# Mutating a nanobody against a HEAT repeat protein

The target is a HEAT repeat domain-containing protein from Planctomycetota.

Target sequence: MARRSFLLLLATFALLGGALSCRKPTSEVRAELVSGTPTQQARAAVRLAGRQDVESVPDLIRLLDDQDPAVRMYAIMALQDLTGRTYGYKFYASEQERAAAIQRWREALRRGEIPAAVRQEGV

Starting nanobody, numbered sequentially rather than by an antibody scheme: QVQLVESGGGLVQTGGSLRLSCAASGRIDDNWEMGWFRQAPGKEREFVSSIFLLFGFTFYANSVKGRFTISRDNAKNTVYLQMNSLKAEDTAVYYCAAVSLLDDDDEGPDGYKYWGQGTQVTVSS

Folding the sequences together gives this model.
Amino acid sequence: MARRSFLLLLATFALLGGALSCRKPTSEVRAELVSGTPTQQARAAVRLAGRQDVESVPDLIRLLDDQDPAVRMYAIMALQDLTGRTYGYKFYASEQERAAAIQRWREALRRGEIPAAVRQEGV
Amino acid sequence: QVQLVESGGGLVQTGGSLRLSCAASGRIDDNWEMGWFRQAPGKEREFVSSIFLLFGFTFYANSVKGRFTISRDNAKNTVYLQMNSLKAEDTAVYYCAAVSLLDDDDEGPDGYKYWGQGTQVTVSS
């Protein structure tokens, strides 16, 4: 008589393993942006832009120098979504042209010309 | 809602070729990523290849680079995995997976929300 209850628990356990869906914490998405695989970095860039996470701007600027053109492309798309700027960066351009655009990004960040990261909730 | 159906698995000799297909039912657009995973008996599932549909960027595990090619048929809602120079180590169940990049909910295993049932590939000498 009790054996059917045991089988139901096993079936429930299998379904839970495949069905759980929760929004990943922003800090975990930022970690994937910094140290993930190219696929994880591309996904993280899209998600952080969709969350309007301006704290990610410095890390996204660093990814404009990535060797993988997909990572570069999603990084500039996220930066454009977050800031409204490209500073002339094109992910498919030569290394020299990309470096010049990245320097413009870094200077803009240093001068406070793009949104600064917000670390605390506040008025 | 998306459902994925793999086909094209089978038995093939070492050095042979096979082409897997993944047909998607439902709406898939440029904001999606599709990929292939595989699982050999007693091993963890591992990434094989993926394609980002917006510009067709492709990614490969190191173990399959130069031998496998992922592609999309834009006229059909279908992604392919061309597997050449097959080795015994390629024997596994191959799974198709998909996710919308705009979907900000916690994703399923390995970051993919939709999974097929798998297709067996067996490489024998």
């Amino acid at each position: 008589m009790a054996r059917r209850s045991f089988l139901l628990l096993l079936a429930t356990f299998a379904l839970l393993g495949g069905a759980l869906s929760c929004r990943k914490p922003t800090s975990e998405v930022r970690a994937e942006l910094v140290s993930g695989t190219p696929t994880q970095q591309a996904r993280a860039a899209v998600r952080l832009a969709g969350r309007q996470d301006v704290e990610s701007v410095p890390d996204l600027i660093r990814l404009l120098d990535d060797q993988d053109p997909a990572v570069r492309m999603y990084a500039i798309m996220a930066l454009q979504d977050l800031t409204g700027r490209t500073y002339g960066y094109k992910f498919y351009a030569s290394e020299q042209e990309r470096a010049a655009a990245i320097q413009r990004w870094r200077e803009a960040l240093r001068r406070g010309e793009i949104p600064a990261a917000v670390r605390q909730e506040g008025v | 809602q998306v459902q994925l159906v793999e086909s094209g698995g089978g038995l093939v000799q070492t050095g042979g070729s096979l082409r897997l297909s993944c047909a998607a039912s439902g709406r898939i657009d440029d904001n999606w990523e599709m990929g292939w995973f595989r699982q050999a008996p007693g091993k963890e599932r591992e990434f094989v290849s993926s394609i980002f549909l917006l510009f067709g960027f492709t990614f490969y595990a190191n173990s399959v680079k130069g031998r496998f090619t992922i592609s999309r048929d834009n006229a059909k809602n279908t992604v392919y995995l061309q597997m050449n120079s097959l080795k015994a180590e390629d024997t596994a169940v191959y799974y198709c997976a998909a996710v919308s990049l705009l979907d900000d909910d916690d994703e399923g295993p390995d970051g993919y929300k939709y999974w097929g049932q798998g297709t067996q590939v067996t490489v024998s000498s």

Every structure and binding outcome here is computed, not measured.

## D104W/E107Q

D104W/E107Q is evaluated for its effect on binding, and the predicted call is unfavorable. In the binder's CDR3, Asp104 forms salt bridges with target Arg23, Arg47 and Arg51, while Glu107 pairs with target Arg47. The mutant has no reliable pose, but removing two acids from such a basic patch plausibly costs attraction. The starting design remains the running best.

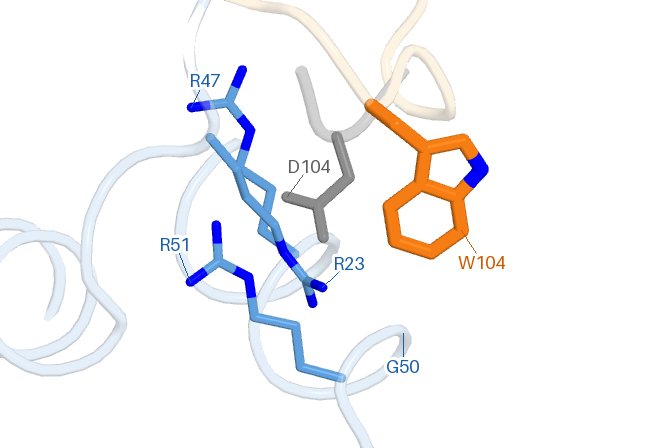
D104W is overlaid on the earlier pose, with the old side chain gray, the new one orange, and target Arg23, Arg47 and Arg51 blue. Throughout, dashed lines are the polar contacts of just the one model drawn; the discussion ignores those that don't recur across predictions.

## E33Q/D104L

E33Q/D104L in the binder is predicted to weaken binding greatly. Glu33 in CDR1 forms a salt bridge with target Arg43, and glutamine keeps its shape without its charge. Leucine likewise cannot replace the ionic contacts of binder Asp104. The new contacts are uncertain, though lost charge pairing at two sites is a likely cause. Neither mutation is kept.

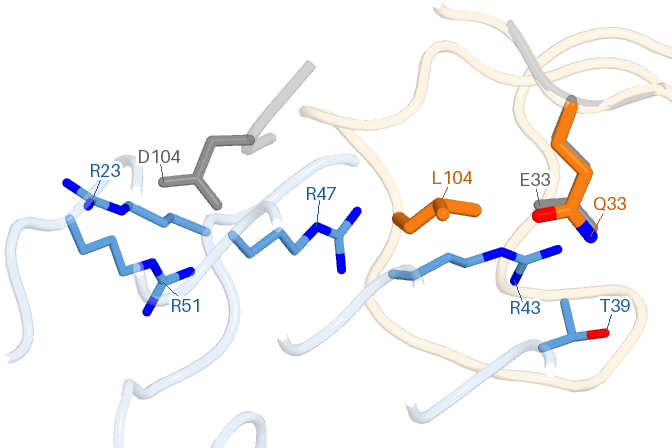
E33Q/D104L is overlaid on the earlier pose near target Arg23, Arg43, Arg47 and Arg51.

## S50A/F59L

Predicted affinity following S50A/F59L, with the running best as reference, is maintained. In CDR2, Ala50 gives up serine's faint contact with target Thr39. Leu59 keeps phenylalanine's contact with target Pro38 and trades Ala70 for Asp68. Binder Phe52 shifts from target Thr39 to Ala70, and binder Glu33 gains a hydrogen bond to that threonine, so neighbors may compensate. The running best is unchanged.

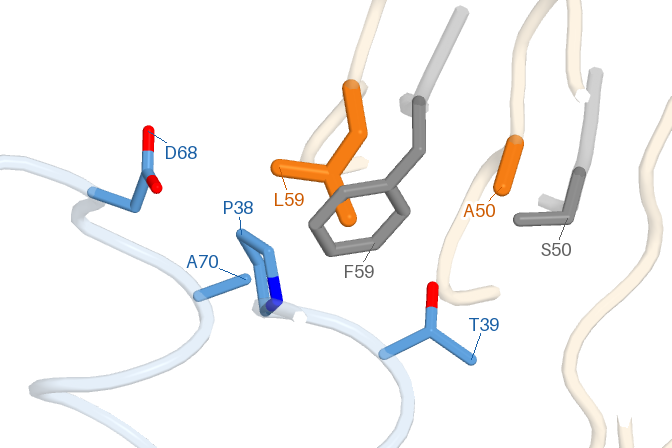
S50A/F59L is shown with target Pro38, Thr39, Asp68 and Ala70.

## D105W/E107H

For D105W/E107H, the computed call on binding is favorable. Binder Asp105 only grazes the target loop of Ser21, Cys22 and Arg23, whereas tryptophan lies against all three. Binder His107 loses the salt bridge to target Arg47 and finds no steady partner. The added packing may outweigh that loss, although this pair does not separate the two effects. Both mutations enter the running best.

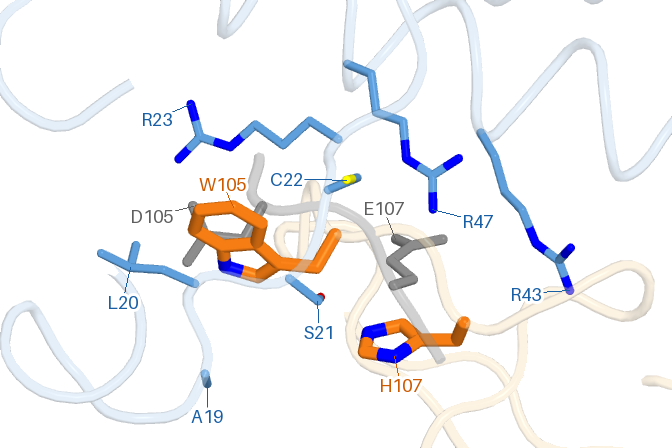
D105W/E107H is shown with target Ser21, Cys22, Arg23 and Arg47.

## F57M/Y112R

In the model, F57M/Y112R sharply weakens binding. Phe57 in CDR2 rests against target Pro69, Ala70, Met73 and Phe91, while Tyr112 in CDR3 just reaches target Arg43. The mutant cannot be placed reliably. Methionine removes a ring from a nonpolar patch, and arginine brings positive charge near a target arginine, so either could contribute. Both are dropped.

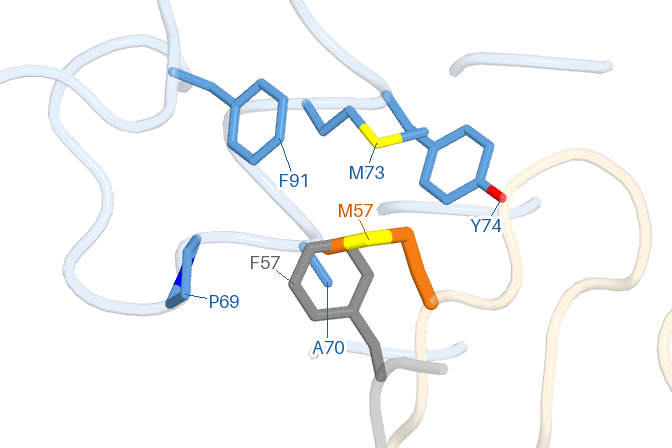
F57M is shown with target Pro69, Ala70, Met73 and Phe91.

## L54I/F57M

Following L54I/F57M, modelled affinity stays about level with the running best, which is retained. Binder residue 54 leaves target Met73 and Met77 for Tyr74, making a backbone hydrogen bond there. Binder Met57 covers target Ala70 and Tyr74 instead of the broader patch under phenylalanine. Since methionine is tolerated here, Y112R becomes the likelier cause of the previous loss.

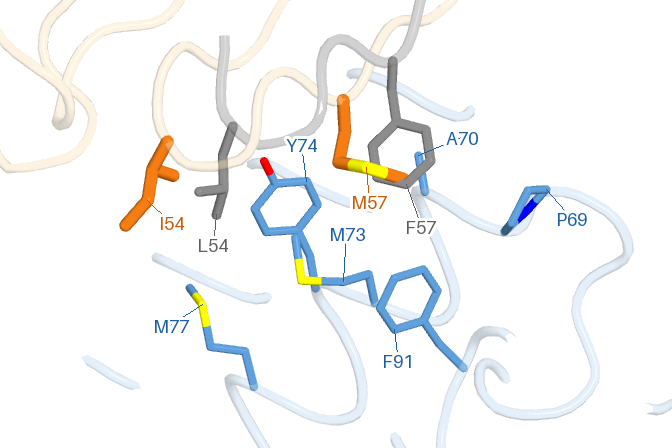
L54I/F57M is shown with target Ala70, Met73, Tyr74 and Met77.

## F52W/F59W

The predicted effect of F52W/F59W on binding is strongly unfavorable. Both CDR2 tryptophans keep the phenylalanines' target partners: Thr39, Ala42 and Tyr74 for position 52, and Pro38 and Ala70 for position 59. Trp59 even adds a hydrogen bond to target Asp68, while CDR3 loses a backbone hydrogen bond to target Arg43 and gains another to Arg47. These contacts do not explain so large a drop. The pair is discarded.

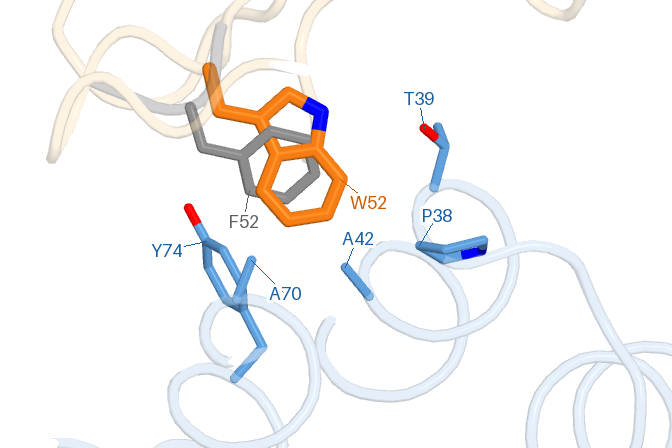
F52W is shown with target Thr39, Ala42 and Tyr74.

## F57I/W105D

F57I/W105D is expected to leave binding about as it is. Binder Ile57 keeps target Ala70 and Met73 and adds Tyr74, but lets go of Pro69 and Phe91. Binder Asp105 merely brushes the loop that tryptophan covered. New contacts elsewhere, including a hydrogen bond from binder Ser50 to target Thr39, may offset the losses. The running best keeps Phe57 and Trp105.

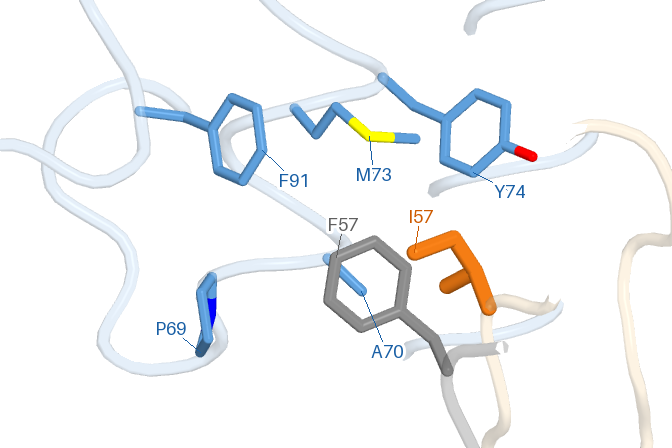
F57I is shown with target Pro69, Ala70, Met73, Tyr74 and Phe91.

## F57K/G111R

Predicted affinity following F57K/G111R falls far below that of the running best. Lysine puts a charge where binder Phe57 meets nonpolar surface, and arginine replaces binder Gly111, which lies at the edge of target Arg43. Without a dependable pose, charge burial and repulsion are only plausible explanations. Neither mutation is carried forward.

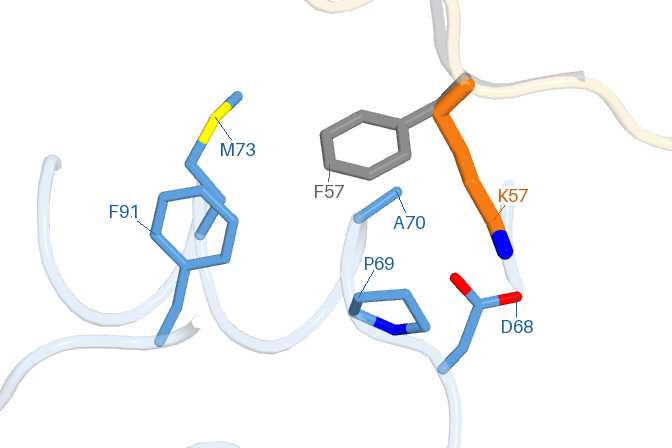
F57K is overlaid on the earlier pose near target Pro69, Ala70, Met73 and Phe91.

## F52V/F59H/D104Y

F52V/F59H/D104Y is evaluated for binding, and the computed call is strongly unfavorable. The binder swaps two phenylalanines that lie against target helices for a smaller and a more polar residue. It also loses the acid that pairs with target Arg47 and Arg51. No trustworthy pose emerges, and the damage cannot be assigned to one mutation. All three are dropped.

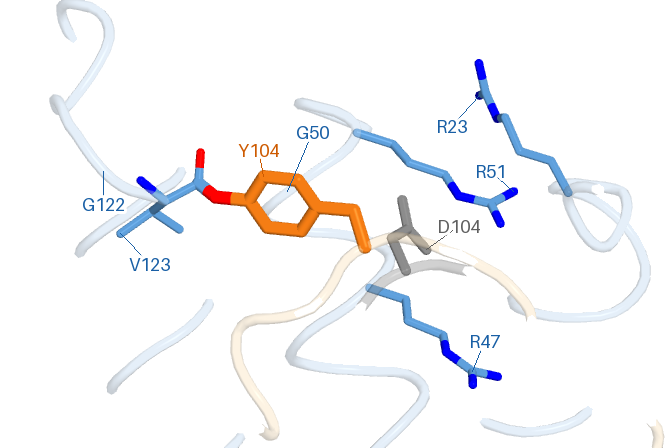
D104Y is shown with target Arg23, Arg47 and Arg51.

## F59R/D104S/Y112L

F59R/D104S/Y112L is predicted to weaken binding severely. Arginine replaces the binder ring over target Pro38 and Ala70, serine removes the charge at 104, and leucine alters a marginal contact with target Arg43. The new geometry is unresolved, but a more positive binder probably suits this arginine-rich surface poorly. The running best stands.

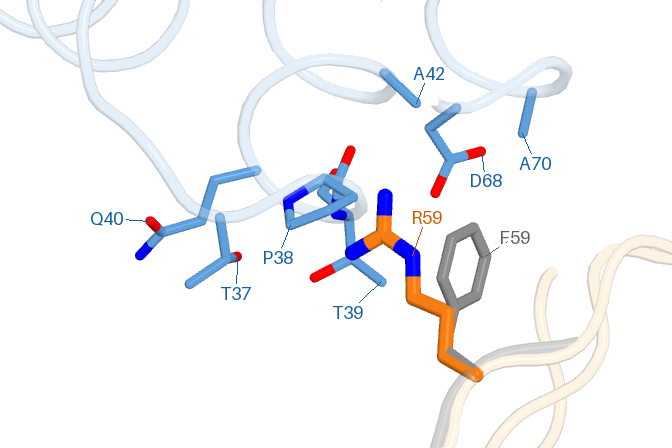
F59R is overlaid on the earlier pose near target Pro38, Asp68 and Ala70.

## F52Y/L54A/Y112E

Relative to the running best, computed affinity following F52Y/L54A/Y112E decreases steeply. Binder Tyr52 adds a hydroxyl where phenylalanine meets target Thr39, Ala42 and Tyr74, and binder Ala54 is probably too short to reach target Met73 and Met77. An acid at 112 might seem suited to target Arg43, yet it does not rescue the combination. The pose is uncertain, and the mutant is set aside.

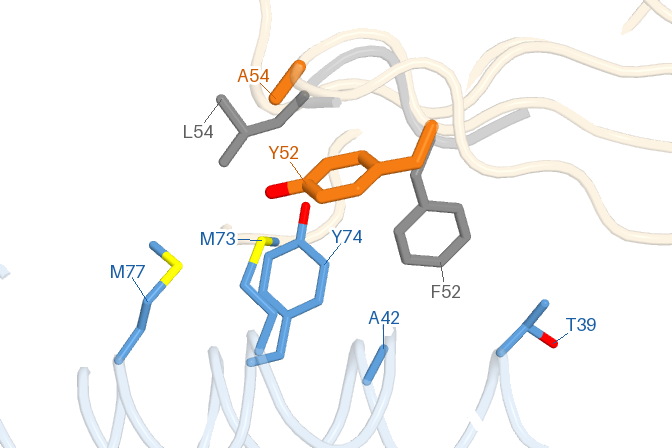
F52Y/L54A is overlaid on the earlier pose near target Thr39, Ala42, Met73, Tyr74 and Met77.

## D104Q/D106W

For D104Q/D106W, the predicted call on binding is unfavorable. Binder Gln104 still reaches target Arg47 and Arg51, but through hydrogen bonds in place of salt bridges. Binder Trp106 preserves the backbone hydrogen bond with target Cys22 and adds packing there. Neutral contacts thus appear not to repay the loss of two negative charges. Neither mutation is kept.

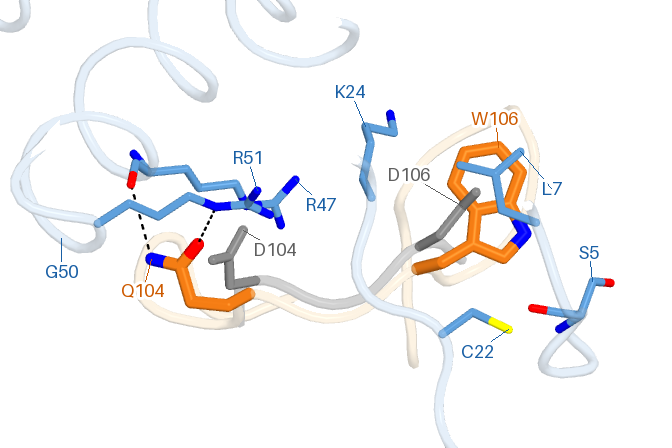
D104Q/D106W is shown with target Cys22, Lys24, Arg47 and Arg51.

## L54M/Y112M

L54M/Y112M in the binder strengthens predicted binding. Met54 stays on target Met77 but loses leucine's contact with Met73, and Met112 skims target Arg43 much as tyrosine did. Binder Trp105 gains a backbone hydrogen bond to target Arg47, which may help, but the mutated residues' own contacts do not explain the gain. This mutant becomes the running best.

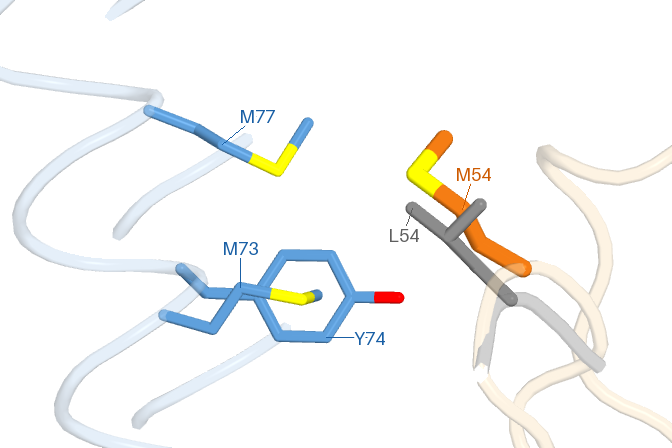
L54M is shown with target Met73, Tyr74 and Met77.

## F57W/W105D/D106N

Modelled affinity following F57W/W105D/D106N, with the running best as reference, increases. Binder Trp57 meets the same target residues as phenylalanine (Pro69, Ala70, Met73 and Phe91) and may cover them more fully. Binder Asp105 gives up tryptophan's loop packing, while Asn106 keeps the backbone bond to target Cys22 and adds contact with Arg23. No single mutation can take the credit, and all three are carried forward.

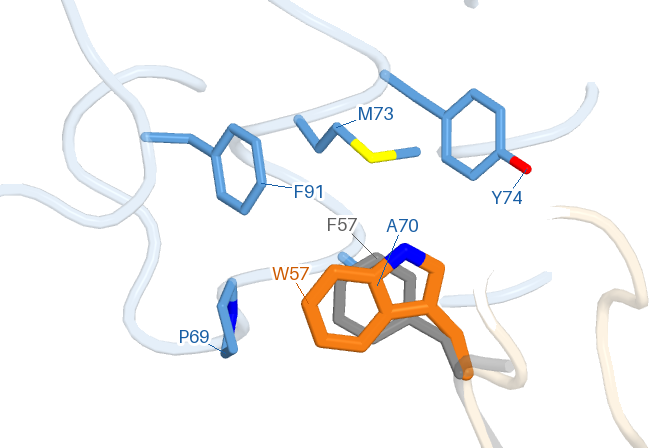
F57W is shown with target Pro69, Ala70, Met73 and Phe91.

## E33W/S50D/D104E

The computed call on E33W/S50D/D104E is strongly unfavorable for binding. Binder Trp33 cannot form the salt bridge with target Arg43, and binder Asp50 brings a charge close to target Thr39. Glu104 keeps its charge but is longer, which could misalign it with the target arginines. With no reliable pose, these possibilities remain open. The mutant is discarded.

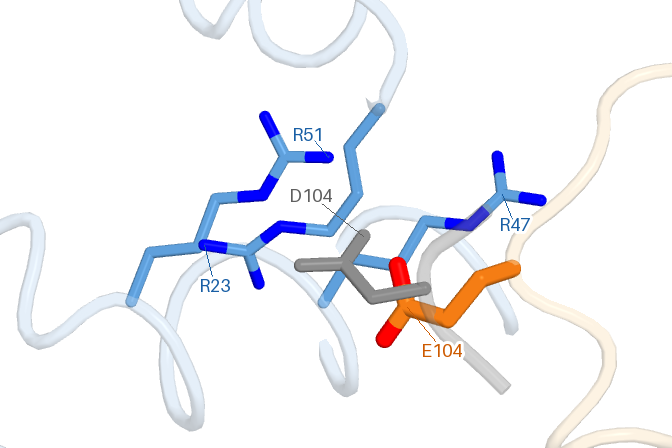
D104E is shown with target Arg23, Arg47 and Arg51.

## D105W/N106G

D105W/N106G is predicted to strengthen binding. Binder Trp105 again turns glancing contacts into packing against target Ser21, Cys22 and Arg23. Gly106 loses asparagine's packing but holds the backbone bond to target Cys22, and its flexibility may help seat the tryptophan. Binder Leu101 gains target Arg43 and Val46, although binder Asp104 releases Arg47. Both mutations are kept.

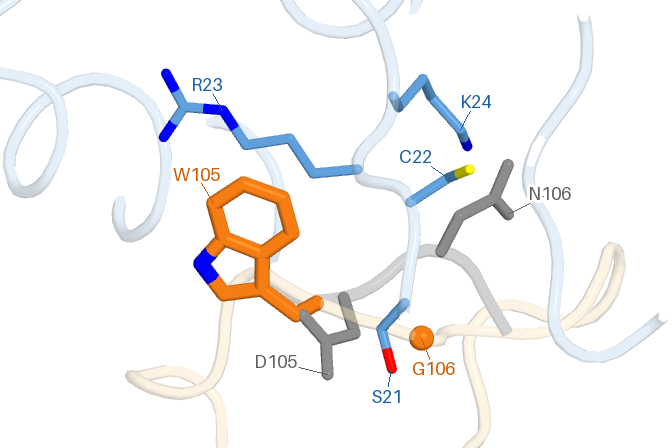
D105W/N106G is shown with target Ser21, Cys22, Arg23 and Lys24.

## L54M/F57W/D105W/D106G/E107H/Y112M

The overall best design carries these six mutations and is predicted to bind far better than the starting nanobody.

Its sequence is: QVQLVESGGGLVQTGGSLRLSCAASGRIDDNWEMGWFRQAPGKEREFVSSIFLMFGWTFYANSVKGRFTISRDNAKNTVYLQMNSLKAEDTAVYYCAAVSLLDDWGHGPDGMKYWGQGTQVTVSS

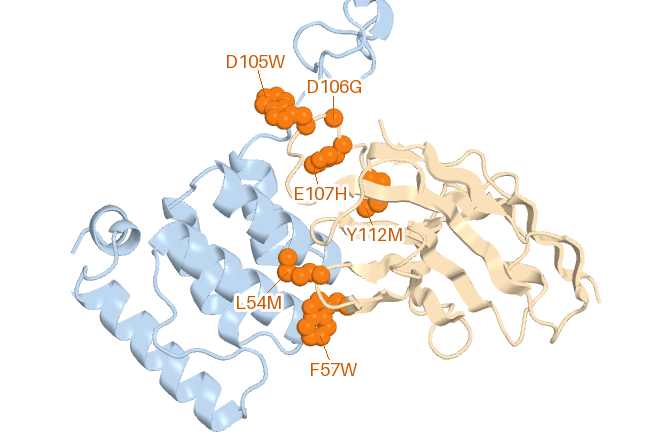
The whole final complex shows the target in pale blue, the binder in pale orange and the mutated side chains as orange spheres.

## What this target wants from a binder

The predictions favor a nonpolar CDR2 against the target's helices. Binder Phe52 and Phe59 cover the region around target Pro38, Thr39 and Ala42, while binder Met54, Phe55 and Trp57 cover the patch containing target Met73, Met77 and Phe91. Position 57 accepts several hydrophobic side chains in suitable combinations, and position 59 tolerates leucine.

They also favor acids facing the target's arginines: binder Glu33 for Arg43, and binder Asp104 for Arg23 and Arg51. Every mutant replacing either acid fares worse, though always with other mutations present. The acid at 107 appears dispensable, and binder His107 ends up hydrogen-bonded to target Arg47. At the target loop around Cys22, the favored arrangement is packing by binder Trp105 beside a backbone hydrogen bond from Gly106.

The combinations to avoid, according to these predictions, are those that put positive charge at binder positions 57, 59, 111 or 112, enlarge both 52 and 59 to tryptophan, or trim 52 or 54 to a small side chain.